# Shaping a nanobody against a DUF1232 protein

A proline, its side chain closed into a small nonpolar ring, marks a helical patch on the target, a DUF1232 domain-containing protein from a Myxococcales bacterium. Every structure and binding effect here is predicted; none is measured.

Target sequence, possibly a single domain: MALSQHASELFDSLCKDFEPVHLIHLKDEMRAQLDNFREAANEHEMLPIDLAQELHDKLNVLFRQMGTYSPEQQRLVVGAARYFVSEQDEYPDTETILGLDDDVSVFNHVVALLGRDDLRMHY

Starting nanobody: QVQLVESGGGSVQAGGSLRLSCAASGRTQDLNNTAWFRQAPGKERENVAVIIREFGMTYYAESVKGRFTISRDNAKNTVYLQMNSLKPEDTAVYYCAAAKTPSEDFLNPGAYKYWGQGTQVTVSS

Predicted structure:
């Protein structure tokens, strides 16, 4: 699975050092982003709310296991979570199922690097 | 209300090992950060190690990194500090501390509401 150049560049910019408090805040932002997709789905029934729910839940699996990863791997997990929440700065793309394709591709990239193919998402 | 009780302190020769325990009782289900602090005579209380349960993360003071290990037994509500390769400089009263929520200021004693009474560790040369 290959990331687009834009997705790869954005993701790389988000894989930065963090403090434990950033994980607390990021978890809250991930919940807020899921709520945004749920709200948008009430207005646009074609949105992939199940996919957003799965992504949110699997990012939280990685967060609960954060201490088992190397510092470099931890930055990848944080990068994927930041990628998921950063699309909130534009209106959530409520018009296409493809609004989450990059998010899922980034997530799958990260879990492959972690050796966690058990978490790979299919869409 | 939460009560913390330390045990496992004592005297040991340099190079030896000790394992401290911090047993928590009372309303413990909301505890998150658990830390060990120590205070040597004439010195300020300093952080030794912290465990953040929600994310399974640990932090160590530079002076103990590689020698000390903090761990948790959830079934027993007990946090341990395994101290290996002990040095005379490790001589101090060791305190267990806990907080209900994560705090960015987790190295500061002021971030912790609950404290044990301390256990003495003495390392002779």
């Amino acid at each position: 699975m290959a990331l687009s150049q834009h997705a790869s560049e954005l993701f790389d910019s988000l894989c930065k050092d963090f403090e434990p408090v950033h994980l607390i805040h990021l978890k809250d932002e991930m919940r807020a982003q899921l709520d945004n997709f749920r709200e948008a789905a009430n207005e646009h029934e074609m949105l992939p709310i199940d996919l957003a729910q799965e992504l949110h839940d699997k990012l939280n699996v990685l967060f609960r296991q954060m201490g088992t990863y190397s510092p470099e791997q931890q930055r990848l997990v944080v990068g994927a979570a930041r990628y998921f929440v950063s699309e909130q700065d534009e209106y959530p793309d409520t018009e296409t199922i493809l609004g989450l394709d990059d998010d899922v591709s980034v997530f799958n990239h990260v879990v492959a690097l972690l050796g966690r193919d058990d978490l790979r998402m299919h869409y | 209300q939460v009560q913390l009780v330390e045990s496992g302190g004592g005297s040991v020769q340099a190079g030896g090992s000790l394992r401290l325990s911090c047993a928590a009782s009372g309303r413990t289900q909301d505890l998150n950060n658990t830390a060990w602090f120590r205070q040597a005579p004439g010195k300020e209380r300093e952080n030794v190690a912290v465990i953040i349960r929600e994310f399974g993360m640990t932090y160590y003071a530079e002076s103990v990194k590689g020698r000390f290990t903090i761990s948790r037994d959830n079934a027993k509500n007990t946090v341990y500090l395994q101290m290996n390769s002990l040095k005379p400089e490790d001589t101090a009263v060791y305190y267990c501390a806990a907080a209900k929520t994560p705090s960015e200021d987790f190295l500061n004693p002021g971030a912790y509401k609950y404290w044990g009474q301390g256990t003495q560790v003495t390392v002779s040369s």

Numbering runs sequentially along each chain, without an antibody scheme. Substitutions are always in the binder, and the residues they touch belong to the target. Each candidate is built from and compared with the parent, the best design so far.

Initially, binder Ile52, Tyr59 and Phe106 rest on that proline, Pro20. Binder Phe55 lies against Leu23, Ile24, Lys27 and Phe63 and forms a backbone hydrogen bond with Gly67, while binder Glu54 makes a salt bridge with Lys27.

## Candidate 1

Q: Thr34 in CDR1 has no lasting target contact, and Gly56 in CDR2 grazes Arg64 and Gly67. What's the verdict on Thr34 to Ile with Gly56 to Met?

A: Favourable: predicted binding improves, and this becomes the parent. Met56 settles against Thr68, while Ile34 makes no steady contact. Replacing a flexible glycine may firm up the loop, though either substitution could be responsible.

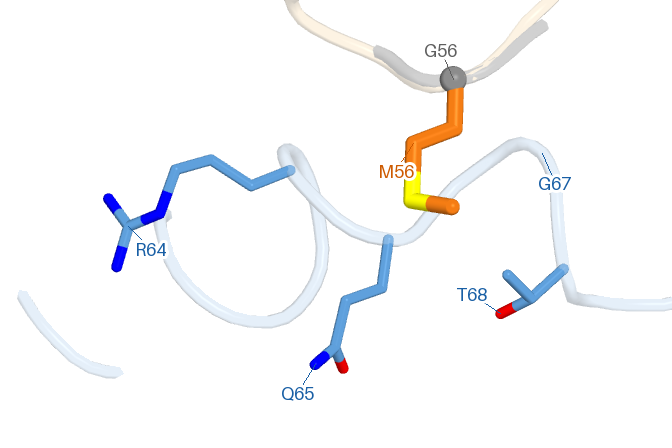
Gly56 to Met near Arg64, Gln65, Gly67 and Thr68, with the old side chain gray, the new one orange and target residues blue. Only one of the repeated predictions is pictured each time, with dashes for its possible hydrogen bonds; some don't hold up in repeat predictions, and the text doesn't count them.

## Candidate 2

Q: Ile52 rests on Pro20, and Ser103 in CDR3 brushes Ile24. Is Ile52 to Asn with Ser103 to Leu a gain or a loss?

A: Seemingly a large loss, with no reliable binding pose predicted. A polar amide may suit the proline ring poorly, or leucine may crowd Ile24.

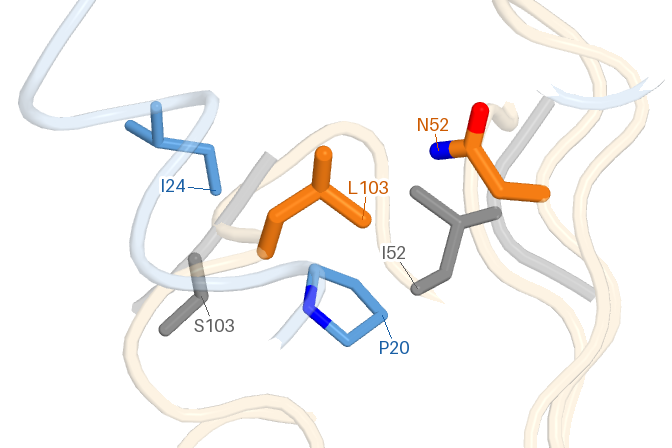
Ile52 to Asn and Ser103 to Leu, overlaid on the parent's pose near Pro20 and Ile24.

## Candidate 3

Q: Phe55 lies against Leu23, Ile24, Lys27 and Phe63, and Pro102 skims Ile24. Which way does binding move with Phe55 to Pro and Pro102 to Trp?

A: Sharply downward in the prediction, which finds no convincing pose. Proline removes the aromatic ring and constrains the backbone that bonds to Gly67, a plausible cause, although bulky Trp102 may contribute.

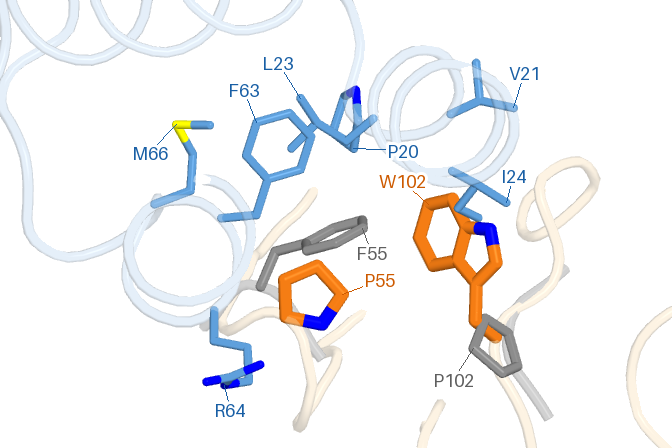
Phe55 to Pro and Pro102 to Trp, overlaid on the parent's pose near Pro20, Leu23, Ile24 and Phe63.

## Candidate 4

Q: Phe55 and Pro102 sit as before, and Met57 leans on Met66. What's the verdict on Phe55 to Trp, Met57 to Arg and Pro102 to Ala?

A: Unfavourable: modelled binding is much weaker, and the pose is uncertain. Tryptophan may be too large, or arginine's charge unwelcome on a nonpolar surface; neither can be separated from Ala102.

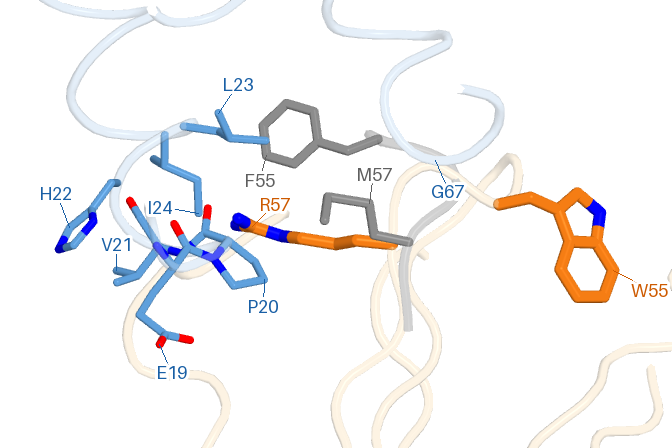
Phe55 to Trp and Met57 to Arg, overlaid on the parent's pose near Pro20, Leu23, Ile24 and Gly67.

## Candidate 5

Q: Met56 touches Thr68, while Leu107 and Asn108 have no steady contacts. Do Met56 to Gln, Leu107 to Thr and Asn108 to Arg bring a gain or a loss?

A: Neither, by prediction, so the parent stays. Gln56 hydrogen-bonds to the backbone of Arg64, perhaps a fair trade for the Thr68 contact. The other two still make no lasting contact.

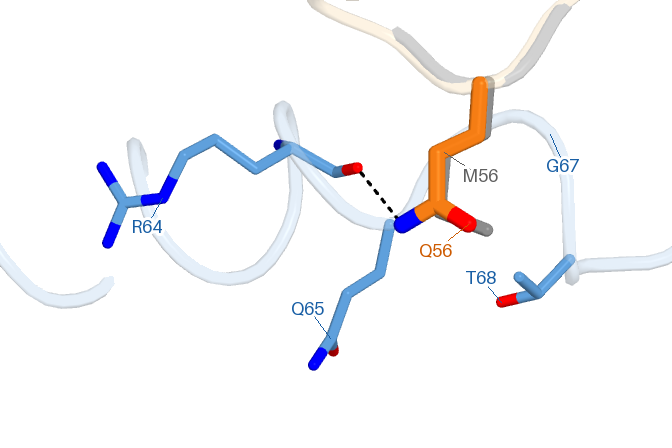
Met56 to Gln beside Arg64, Gln65, Gly67 and Thr68.

## Candidate 6

Q: Met56 touches Thr68, and Glu104 rests on Val21, near the similarly charged Asp28. Where does binding go with Met56 to Leu and Glu104 to Val?

A: Nowhere; the prediction stays about flat. Leu56 only grazes Arg64, Gln65, Gly67 and Thr68, while Val104 sheds the charge and meets Ile24 and His25. The effects may cancel, or both may be small.

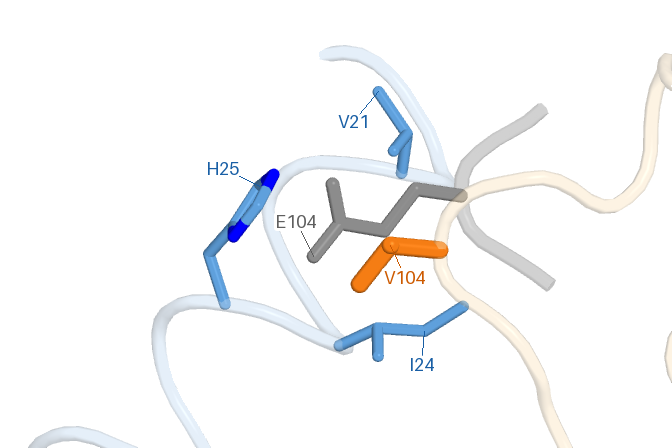
Glu104 to Val beside Val21, Ile24 and His25.

## Candidate 7

Q: From those same contacts, with Thr68 and Val21, what's the verdict on Met56 to Ala and Glu104 to Ala?

A: Neutral: computed binding is essentially unchanged, and the parent stands. Ala56 brushes Arg64 and Gly67, and Ala104 brushes Val21, Ile24 and His25. Neither position appears to need a long side chain.

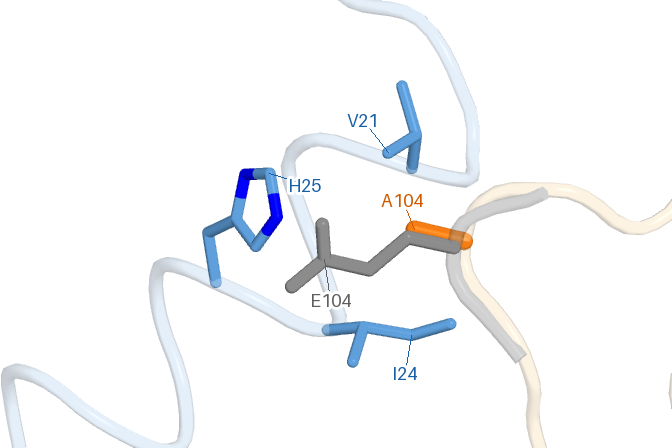
Glu104 to Ala beside Val21, Ile24 and His25.

## Candidate 8

Q: Ile52 covers Pro20, Phe55 lies in the patch around Leu23 and Phe63, and Ser103 grazes Ile24. Are Ile52 to Val, Phe55 to Tyr and Ser103 to Pro a gain or a loss?

A: A large predicted loss, without a dependable pose. Tyrosine's hydroxyl may fit poorly among nonpolar neighbours, valine may fall short of Pro20, or proline may distort CDR3.

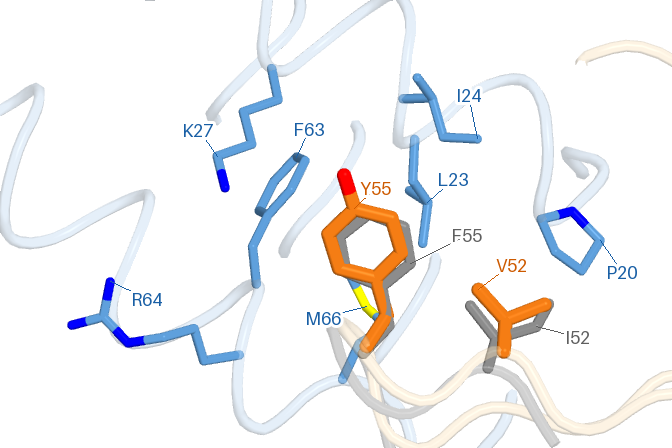
Phe55 to Tyr and Ile52 to Val near Pro20, Leu23, Ile24, Lys27 and Phe63.

## Candidate 9

Q: Met57 contacts Met66, and Glu104 contacts Val21. Which way does binding move with Met57 to Leu and Glu104 to Thr?

A: It stays roughly level in the model, so neither is kept. Leu57 lies against Met66 and Gly67, and Thr104 against Ile24 and His25. Leucine probably preserves methionine's nonpolar role, and removing the charge at 104 again brings no evident benefit.

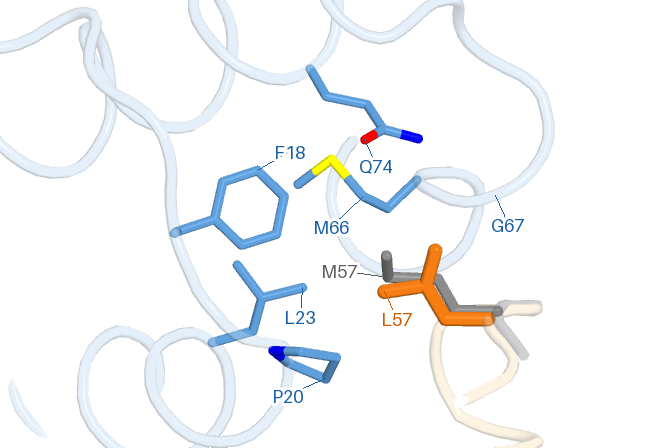
Met57 to Leu near Phe18, Pro20, Leu23, Met66 and Gly67.

## Candidate 10

Q: Ile52 sits on Pro20, Pro102 skims Ile24, and Glu104 rests on Val21. What's the verdict on Ile52 to Leu, Pro102 to Leu and Glu104 to Ala?

A: Favourable: predicted binding improves, giving a new parent. Leu52 keeps Pro20, Leu102 presses against Ile24 and Lys27, and binder Phe106 gains Ile24. Ala104 touches only lightly and also appeared in a neutral candidate, so fuller nonpolar cover of Ile24 is the likelier explanation.

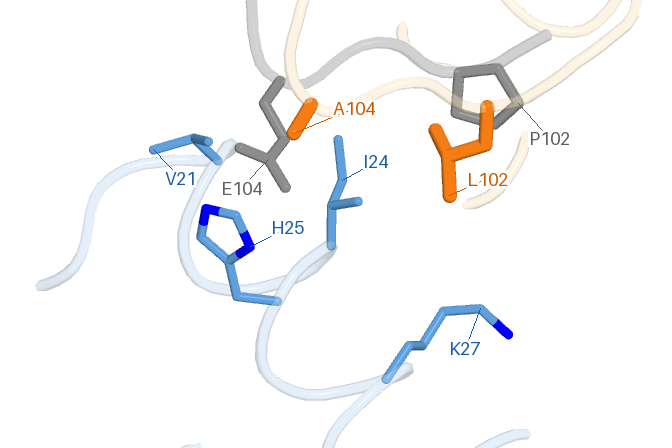
Pro102 to Leu and Glu104 to Ala beside Val21, Ile24, His25 and Lys27.

## Candidate 11

Q: Met57 now touches Phe18, Leu23 and Met66, while Lys113 has no steady contact. Is Met57 to Ile with Lys113 to Asp a gain or a loss?

A: Seemingly a gain in modelled binding, and both carry forward. Ile57 meets Pro20, Met66 and Gly67, where its compact, branched shape may fit better. Asp113 makes no lasting contact, but the charge reversal could matter indirectly.

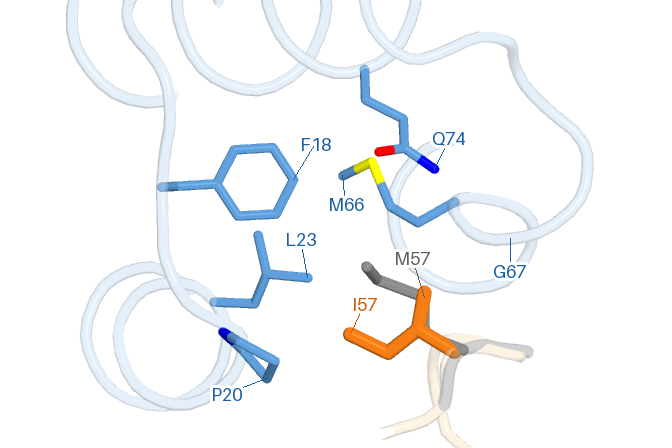
Met57 to Ile near Phe18, Pro20, Leu23, Met66 and Gly67.

## Candidate 12

Q: Neither Asn33 in CDR1 nor Ala99 in CDR3 steadily touches the target. Where does binding go with Asn33 to Leu and Ala99 to Thr?

A: Upward, by prediction, and this becomes the parent. Neither new residue holds a contact, so their own contacts cannot explain it. Binder Phe106 now rests on Pro20, hinting at a shift in the loops.

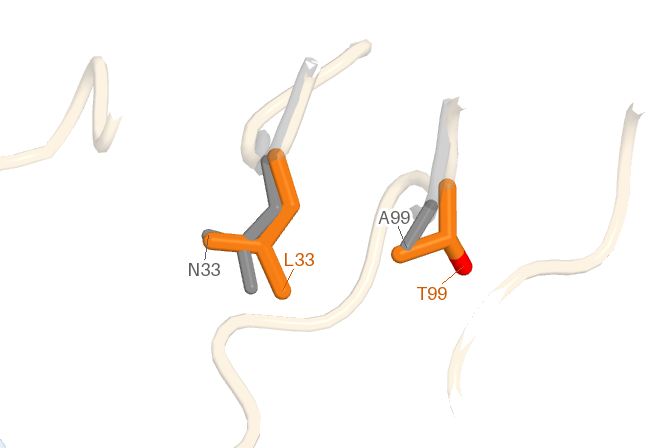
Asn33 to Leu and Ala99 to Thr, with no target residue close enough to draw.

## Candidate 13

Q: Ile57 lies against Pro20 and Met66, and Thr58 grazes Pro20. What's the verdict on Ile57 to Gln with Thr58 to Ile?

A: Unfavourable, with much weaker predicted binding. Gln57 touches Leu23 instead, and Ile58 still only grazes Pro20. Binder Glu54 gains Arg64 and Met56 gains Gln65 and Gly67, but Phe55 loses its hydrogen bond and Tyr59 leaves Pro20. A polar residue at 57 may unseat CDR2, though Ile58 could share the blame.

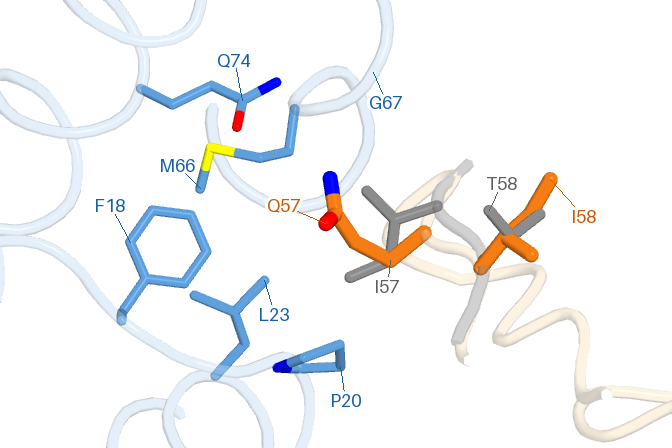
Ile57 to Gln and Thr58 to Ile near Phe18, Pro20, Leu23, Met66 and Gly67.

## Candidate 14

Q: Met56 touches Thr68, and Ile57 touches Pro20 and Met66. Is Met56 to Gly with Ile57 to Met a gain or a loss?

A: A large computed loss. These original residues resume their old contacts, Gly56 brushing Arg64 and Gly67 and Met57 meeting Phe18, Leu23 and Met66, while binder Tyr59 loses Pro20. This suggests that at least one of the earlier changes here matters.

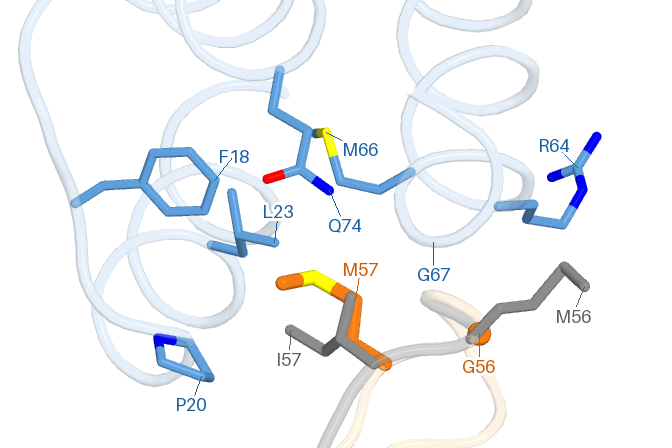
Met56 to Gly and Ile57 to Met near Phe18, Leu23, Arg64, Met66 and Gly67.

## Candidate 15

Q: Leu52 covers Pro20 and Ile24, and Phe55 retains its original contacts. Which way does binding move with Leu52 to Arg and Phe55 to Trp?

A: Steeply downward in the model, with no trustworthy pose. A long, charged side chain and a larger ring could each disrupt this nonpolar fit.

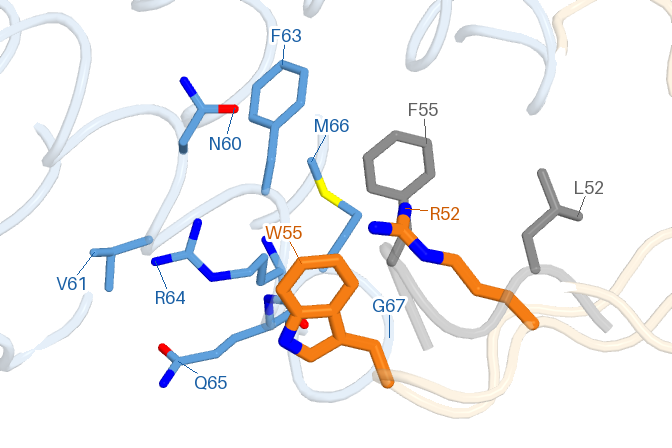
Leu52 to Arg and Phe55 to Trp, overlaid on the parent's pose near Phe63, Arg64, Met66 and Gly67.

## What this target wants

Candidate 12 is the best overall, with a confidently modelled interface and far better predicted binding than the start. It carries Leu33, Ile34, Leu52, Met56, Ile57, Thr99, Leu102, Ala104 and Asp113.

Final nanobody: QVQLVESGGGSVQAGGSLRLSCAASGRTQDLNLIAWFRQAPGKERENVAVILREFMITYYAESVKGRFTISRDNAKNTVYLQMNSLKPEDTAVYYCAATKTLSADFLNPGAYDYWGQGTQVTVSS

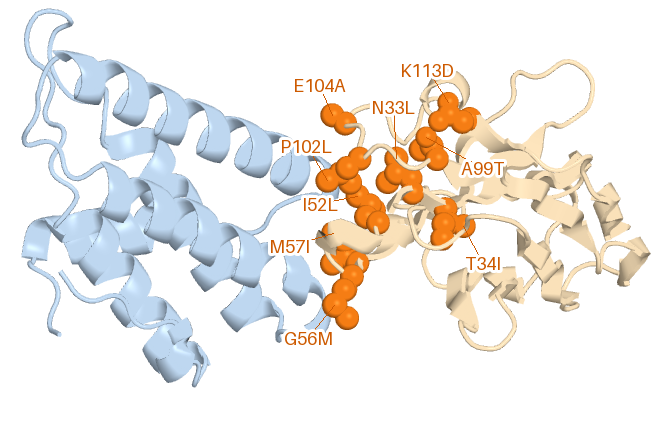
The final complex, target pale blue and binder pale orange, with side chains that differ from the start as orange spheres.

The predictions favour nonpolar cover over target Pro20 and Ile24. On the binder, that means leucine at 52 and 102, isoleucine at 57, and the aromatic rings of Tyr59 and Phe106. They also favour keeping Phe55 against Leu23, Ile24, Lys27 and Phe63, with its backbone bond to Gly67, and the best design retains Glu54 against Lys27. Binder position 104 seems tolerant, as does 56, apart perhaps from glycine.

They argue against polar or charged side chains at 52 and 57, and against replacing Phe55, even with another aromatic residue. Every candidate making such a change fares far worse, although each also carries other substitutions.